# Side-chain changes in a minibinder for a tubulin/FtsZ GTPase domain-containing protein

Target, a eukaryotic tubulin/FtsZ GTPase domain-containing protein, or part of one: MREIVHIQAGQCGNQIGAKFWEVISDEHGIDPTGSYHGDSDLQLERINVYYNEATGNKYVPRAILVDLEPGTMDSVRSGPFGQIFRPDNFVFAERKAWGEGGRQ

Starting minibinder, 75 residues: PSPHARVVAEFEREGLSDAVRDNPAVELDKDDPAHVDRVVARAARFVRDVFRRHGRPPYFTDAELRRELRRRLLQ

Predicted structure:
């Protein structure tokens, strides 16, 4: 099986990404906390194409989120499924924590 | 049609085709190191192009970007 990874960059790219993950999560029985509530083995098999399975029976989107400007990530996380993303989904979160936009 | 294609089509009908460019989906074969290398390179090019298209100076080197993308792709 080949995994599918989504890359979402900037405000518009992340808006599409937010809608995509809302749609696919609803179709696969995954709630905003990442928990599966469906009853289909077919759903479970297809979930692994789009999601990583994490501890606690949580499913984390195979998504890479890139922030071009302040506020984009806050907007994503405040959406209906925004809390489904883990810190590791966000590229350069460590650099944002330094507040500098890079050491060089 | 795939869920990604359905969402993209909706955004295109709303006149937001530029936003579609900022949301690629890529197939990854984690068991093929050469494929992983190609996907990382493609993803890095995409991200740098997004920064350029939006007039934003990148805050990362190419090496840093590729390292971070590889780590996330191989999760």
């Amino acid at each position: 099986m080949r995994e599918i990874v989504h890359i979402q960059a900037g405000q518009c790219g992340n808006q599409i990404g937010a809608k995509f993950w809302e749609v696919i999560s609803d179709e696969h029985g995954i709630d905003p906390t990442g928990s599966y509530h469906g009853d289909s083995d077919l759903q479970l098999e297809r979930i692994n194409v789009y999601y990583n399975e994490a501890t606690g029976n949580k499913y984390v989107p195979r998504a890479i989120l890139v922030d071009l400007e302040p506020g984009t990530m806050d907007s994503v996380r405040s959406g209906p499924f925004g809390q489904i993303f883990r810190p590791d989904n966000f590229v350069f979160a460590e650099r944002k924590a330094w507040g500098e936009g890079g050491r060089q | 049609p795939s869920p990604h294609a359905r969402v993209v089509a909706e955004f295109e009908r709303e006149g937001l085709s530029d936003a579609v460019r900022d949301n690629p989906a890529v197939e990854l074969d984690k068991d093929d190191p050469a494929h992983v290398d190609r996907v990382v390179a493609r993803a890095a090019r995409f991200v740098r192009d997004v920064f350029r298209r939006h007039g934003r100076p990148p805050y990362f080197t190419d090496a840093e970007l590729r390292r971070e993308l590889r780590r996330r792709l191989l999760q």

In the starting complex, the binder's strand pairs with the target strand running from Glu3 to Ala9. Its first helix lies against target Ile16, Lys19 and Phe20, while its later helices and the loop between them cover target Ile64, Val66, Leu68 and Phe92.

All structures and shifts in binding here are computed, not measured. Each trial alters the parent, the best design so far. Residues belong to the binder unless marked as the target's.

## Trial 1: Tyr69 and Asn71

Q: Do tyrosine in place of Leu69 and asparagine in place of Arg71 reduce affinity for the target?

A: Yes, predicted affinity falls, and the parent stays. In the last helix, Tyr69 keeps leucine's contact with target Ile64 and also reaches target Ile7. The short, neutral Asn71 loses the salt bridge to target Asp88, which may outweigh the added packing.

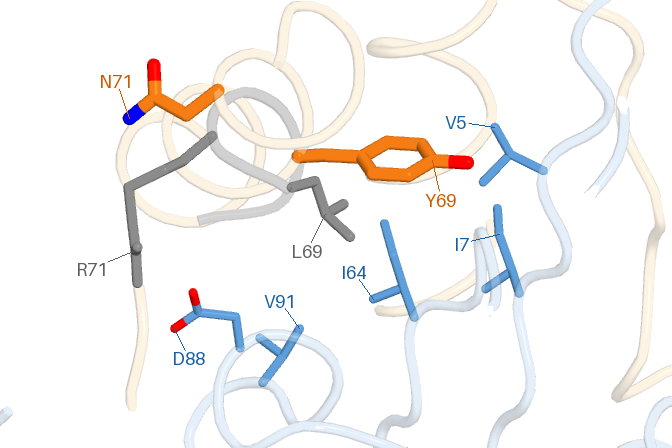
Tyr69 and Asn71 (orange) replace the old side chains (gray) near target Ile7, Ile64 and Asp88 (blue). Only one of the repeated predictions is pictured each time, with dashes for its possible hydrogen bonds; some don't hold up in repeat predictions, and the text doesn't count them.

## Trial 2: Leu11 and Val54

Q: Is binding impaired by leucine in place of Phe11 and valine in place of His54?

A: Yes, modelled binding is impaired, so both are dropped. From the first helix, Phe11 spans target Ile16 and Lys19; leucine reaches only the former. Val54, in the third helix, still meets target Leu68, but branching next to the backbone generally suits helices poorly. Either change could be responsible.

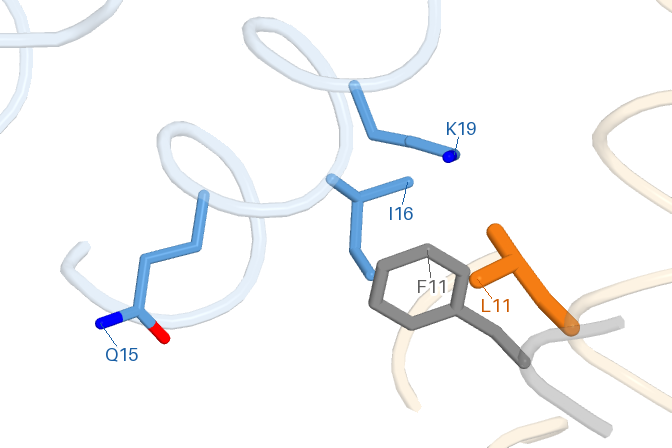
Leucine in place of Phe11, beside target Gln15, Ile16 and Lys19.

## Trial 3: Val3 and Val54

Q: Is binding preserved with valine in place of both Pro3 and His54?

A: No, predicted binding is reduced, and the parent stands. In the first helix, position 3 trades target Ile24 for target Phe20 and Val23. Val54 retains target Leu68, while Phe51 loses target Val66, as in trial 2. The repetition casts suspicion on Val54 without isolating it.

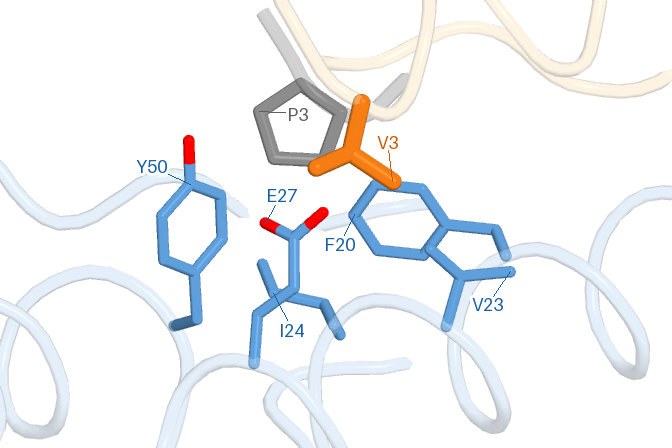
Valine in place of Pro3, near target Phe20, Val23 and Ile24.

## Trial 4: Arg16 and Tyr28

Q: Do arginine in place of Leu16 and tyrosine in place of Leu28 reduce affinity?

A: No, they raise predicted affinity, and both enter the parent. Leu16, in a loop, has no lasting partner, whereas arginine hydrogen-bonds to target Gln15. On the strand, Tyr28 keeps the backbone bond to target Glu3, rests against target Glu3 and Val5, and hydrogen-bonds to target Arg62. A ring with a polar tip seems suited to this mixed surface, though either change may supply the gain.

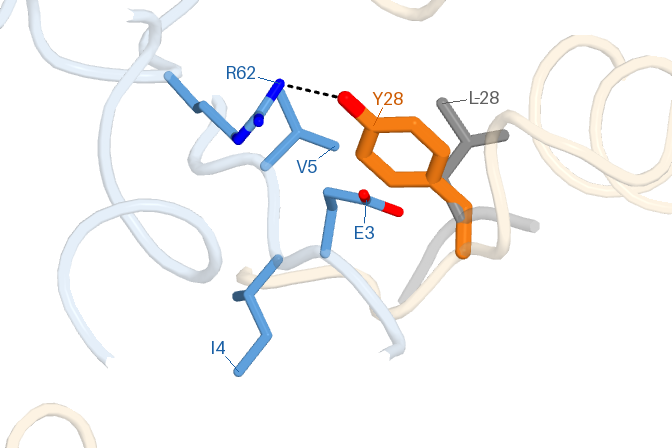
Tyrosine in place of Leu28, with target Glu3, Val5 and Arg62.

## Trial 5: Trp7 and Met51

Q: Is binding impaired by tryptophan in place of Val7 and methionine in place of Phe51?

A: No, computed binding is about the same, and the parent is kept. In the first helix, Trp7 exchanges target Lys19 and Val23 for target Phe20. In the third, Met51 holds target Leu68 and swaps target Val66 for Ala93. One set of nonpolar contacts apparently substitutes for another.

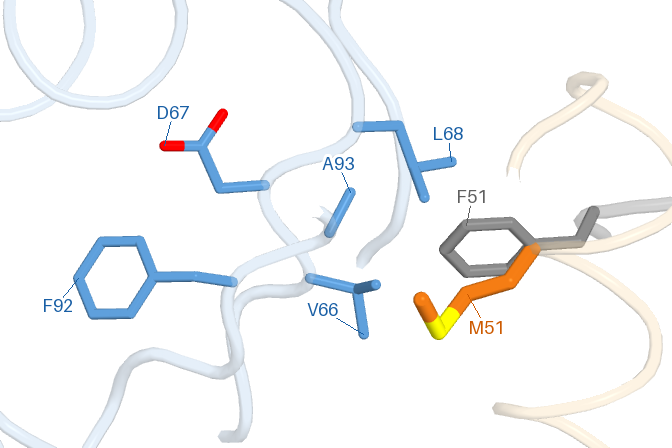
Methionine in place of Phe51, near target Val66, Leu68 and Ala93.

## Trial 6: Leu11 and Glu16

Q: Is binding preserved with leucine in place of Phe11 and glutamate in place of Arg16?

A: No, it is predicted to weaken, and neither is kept. Both positions let go of target Gln15: Leu11 touches only target Ile16, and Glu16 loses arginine's hydrogen bond and merely grazes that isoleucine. Thinner coverage of this target helix is a plausible cause.

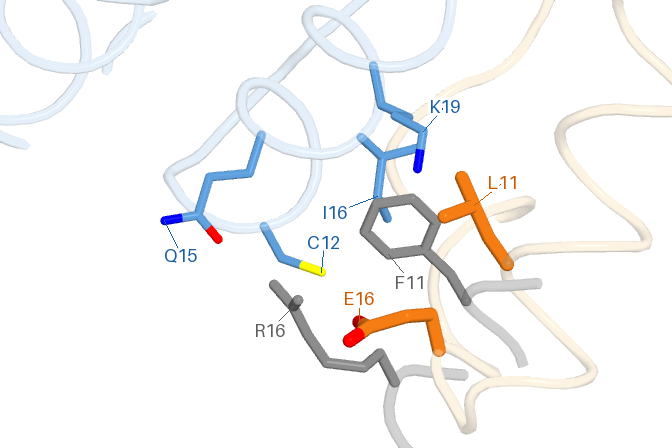
Leu11 and Glu16 replace phenylalanine and arginine near target Gln15 and Ile16.

## Trial 7: Tyr11 and Leu24

Q: Do tyrosine in place of Phe11 and leucine in place of Pro24 reduce affinity?

A: No, computed affinity rises, making this the parent. The ring at 11 stays on target Ile16 and shifts from target Gln15 to Lys19. Leu24, like proline, lies against target Ile7 and bonds to its backbone. These similar contacts explain little; leucine may simply fit a strand better than proline does.

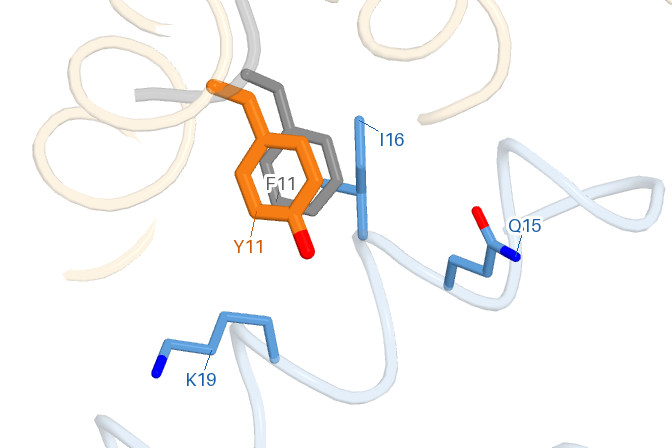
Tyrosine in place of Phe11, beside target Gln15, Ile16 and Lys19.

## Trial 8: Phe4 and Phe11

Q: Is binding impaired by phenylalanine in place of both His4 and Tyr11?

A: No, it is essentially preserved in the prediction, and the parent remains. In the first helix, Phe4 adds target His6 to the existing contact with target Phe20. Phe11 covers target Ile16 and Lys19 just as tyrosine does, suggesting the hydroxyl is dispensable.

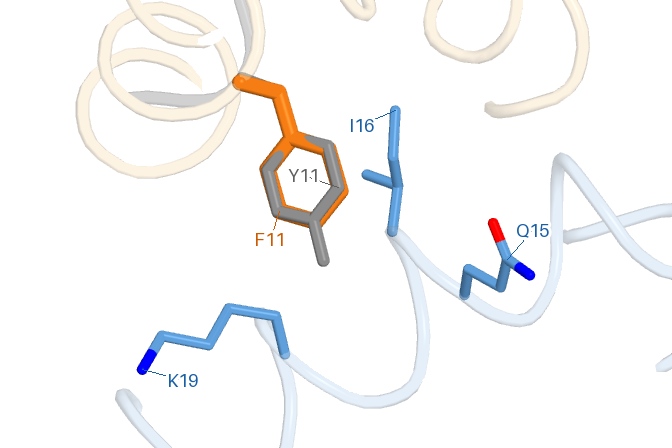
Phenylalanine in place of Tyr11, near target Ile16 and Lys19.

## Trial 9: Tyr4 and Ile47

Q: Is binding preserved with tyrosine in place of His4 and isoleucine in place of Val47?

A: Yes, modelled binding is essentially preserved, but neither is adopted. Tyr4 reaches target His6 as well as Phe20. Ile47, in the third helix, keeps target Val66 and adds target Ile7. Meanwhile Arg72 loses target Ile64, so local gains may be offset elsewhere.

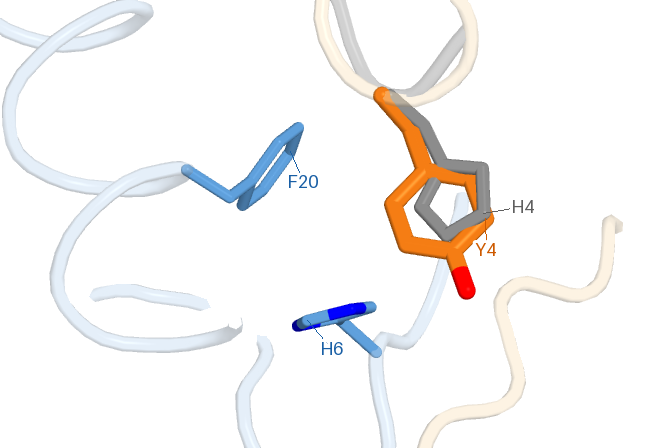
Tyrosine in place of His4, with target His6 and Phe20.

## Trial 10: Phe11 and Gly24

Q: Do phenylalanine in place of Tyr11 and glycine in place of Leu24 reduce affinity?

A: Yes, expected affinity drops, and the parent stays. Gly24 keeps the backbone bond to target Ile7 but has no side chain to lay against it. The first helix also shifts: Phe11 leaves target Ile16 and Lys19 for target Ile4, His6, Phe20 and Tyr50, and Arg6 loses its salt bridge to target Glu27. Since trial 8 tolerates Phe11, flexible glycine is the likelier cause.

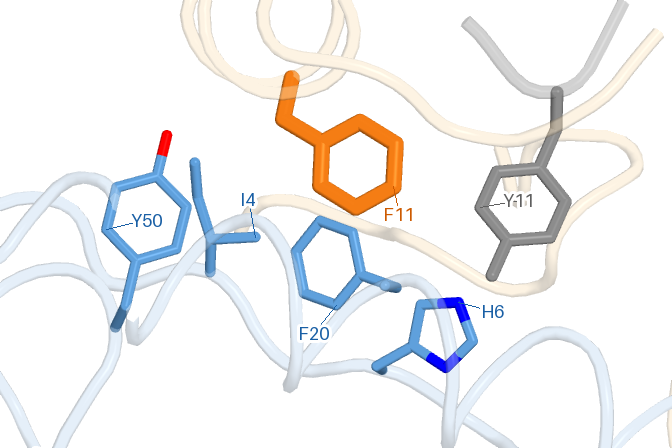
Phenylalanine in place of Tyr11, with the old binder laid onto the new pose, near target Ile4, His6, Phe20 and Tyr50.

## Trial 11: Met46 and Asp60

Q: Is binding impaired by methionine in place of Phe46 and aspartate in place of Phe60?

A: Yes, predicted binding suffers, and both are discarded. Met46, in the third helix, maintains the contact with target Ile7. In the following loop, Phe60 lies against target Phe92, whereas aspartate finds no stable partner. A small charged group is probably a poor match for that aromatic surface.

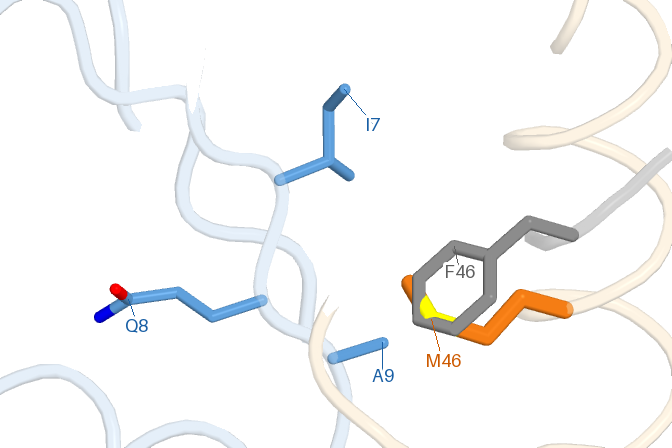
Methionine in place of Phe46, beside target Ile7, Gln8 and Ala9.

## Trial 12: Tyr58 and Phe59

Q: Is binding preserved with tyrosine in place of Pro58 and phenylalanine in place of Tyr59?

A: No, computed binding is reduced, leaving the parent in place. Loop position 58 only brushes the target either way. Tyr59 contacts target Phe92 and hydrogen-bonds to target Arg95 and the backbone of target Asp67; Phe59 gives these up for target Trp98. Losing the hydroxyl, proline's rigidity or both may rearrange the loop.

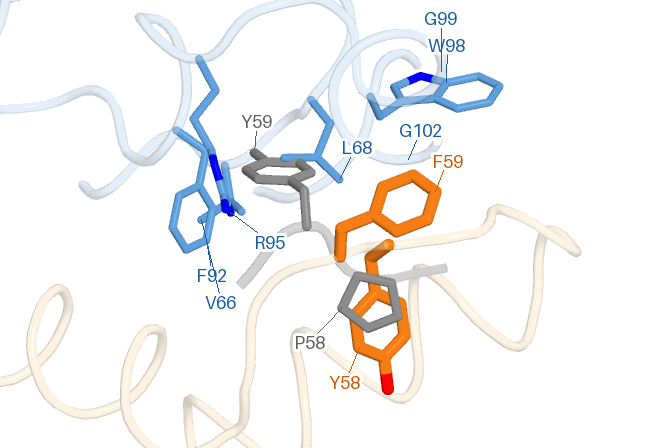
Tyr58 and Phe59 replace proline and tyrosine near target Leu68, Phe92, Arg95 and Trp98.

## Trial 13: Phe26 and Asn51

Q: Do phenylalanine in place of Val26 and asparagine in place of Phe51 reduce affinity?

A: Yes, they reduce modelled affinity and are set aside. Phe26 keeps the strand's backbone bond to target Val5 and gains target Ile7, which Leu24's side chain relinquishes. Asn51 loses both target Val66 and Leu68. Given the tolerance for methionine in trial 5, position 51 appears to need nonpolar bulk.

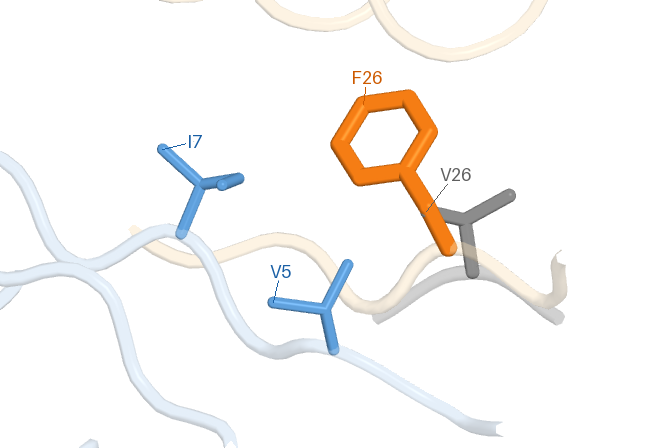
Phenylalanine in place of Val26, with target Val5 and Ile7.

## Trial 14: Ile43 and His75

Q: Is binding impaired by isoleucine in place of Ala43 and histidine in place of Gln75?

A: No, predicted binding holds about level, and the parent is retained. In the third helix, Ile43 settles against target Ile7, which alanine scarcely reaches. At the chain's end, His75 loses a hydrogen bond to target Asp88 and only skims target Asn52. The effects may cancel.

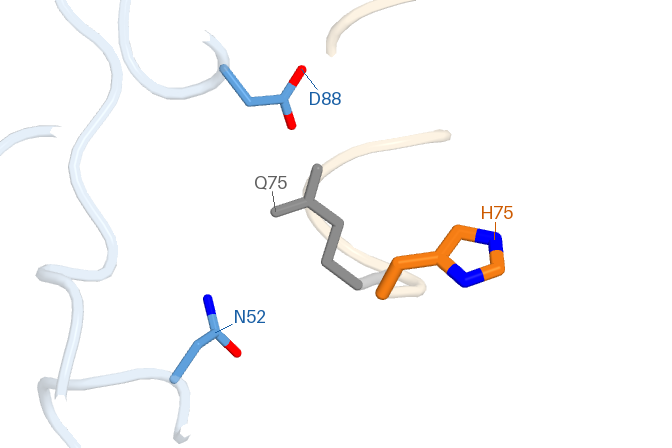
Histidine in place of Gln75, near target Asn52 and Asp88.

## Trial 15: Ile54 and Asn75

Q: Is binding preserved with isoleucine in place of His54 and asparagine in place of Gln75?

A: No, it is expected to weaken, so neither carries forward. Position 54 and its helical neighbor Val50 both lose target Leu68, and the shorter Asn75 misses the hydrogen bond to target Asp88. Trial 14 loses that bond without net cost, pointing tentatively to Ile54.

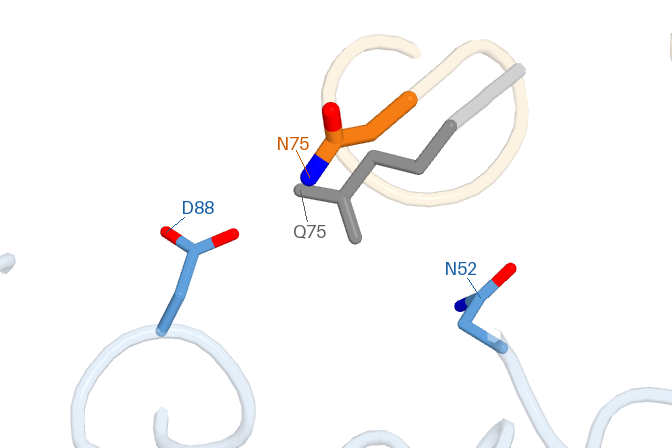
Asparagine in place of Gln75, near target Asn52 and Asp88.

## Trial 16: Trp10 and Gln11

Q: Do tryptophan in place of Glu10 and glutamine in place of Tyr11 reduce affinity?

A: No, they leave predicted affinity much as it is, and the parent stays. Gln11 keeps target Ile16 but loses target Lys19. Trp10 covers both, where glutamate hardly touches the lysine. Its ring may stand in for the one removed next door.

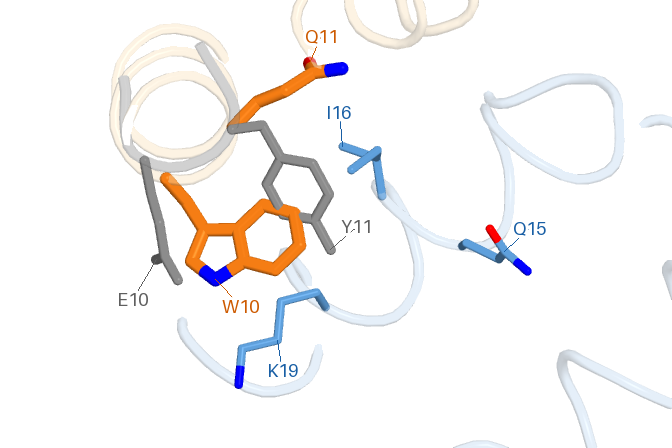
Trp10 and Gln11 replace glutamate and tyrosine beside target Ile16 and Lys19.

## Trial 17: Phe11 and Leu46

Q: Is binding impaired by phenylalanine in place of Tyr11 and leucine in place of Phe46?

A: Not at all; modelled binding is enhanced, and both are kept. Phe11 adds target Gln15 to target Ile16 and Lys19, and Val7 now also meets target Ile16. Leu46 touches target Ile7, as phenylalanine does. Phe11 brings no evident gain in trial 8, so the smaller residue at 46 may help the binder settle, although its own contacts do not show why.

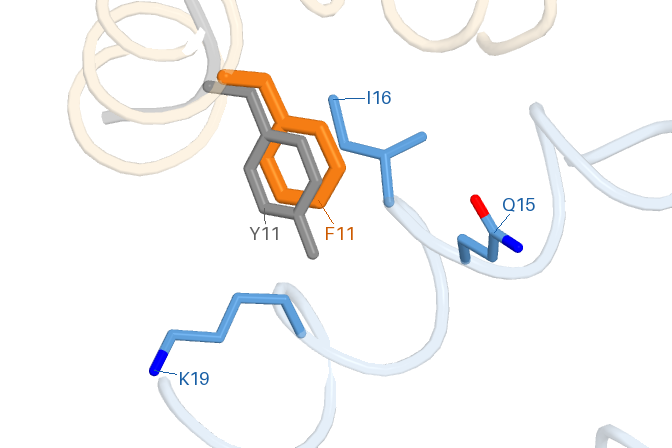
Phenylalanine in place of Tyr11, with target Gln15, Ile16 and Lys19.

## The resulting design

The best design comes from trial 17 and is predicted to bind far better than the start. It carries Arg16, Leu24, Tyr28 and Leu46, with the original Phe11 restored.

Final sequence: PSPHARVVAEFEREGRSDAVRDNLAVEYDKDDPAHVDRVVARAARLVRDVFRRHGRPPYFTDAELRRELRRRLLQ

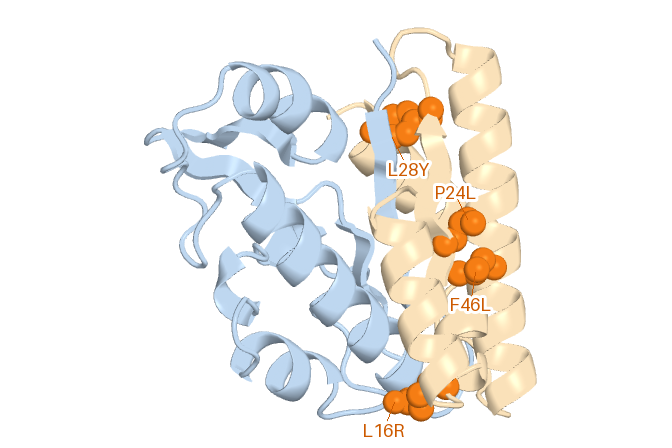
The final complex, with the target pale blue, the binder pale orange and side chains that differ from the start as orange spheres.

## What this target wants from a binder

The predictions favor a strand whose positions 24, 26 and 28 bond to the backbone of target Ile7, Val5 and Glu3, with leucine at 24 and tyrosine at 28 adding side-chain packing. Against target Gln15, Ile16 and Lys19, they favor an aromatic ring at 11, or possibly 10, and a long hydrogen-bond donor such as Arg16.

Elsewhere they favor nonpolar side chains: Leu46 on target Ile7, phenylalanine or methionine at 51 on target Leu68, and Phe60 on target Phe92. Tyr59 and Arg71 supply polar links to target Asp67 and Asp88, respectively.

The predictions disfavor designs with leucine at 11, glutamate at 16, glycine at 24, small polar residues at 51 or 60, valine or isoleucine at 54, or the loss of those polar links. Because the changes come in pairs, each preference at a single position remains an inference.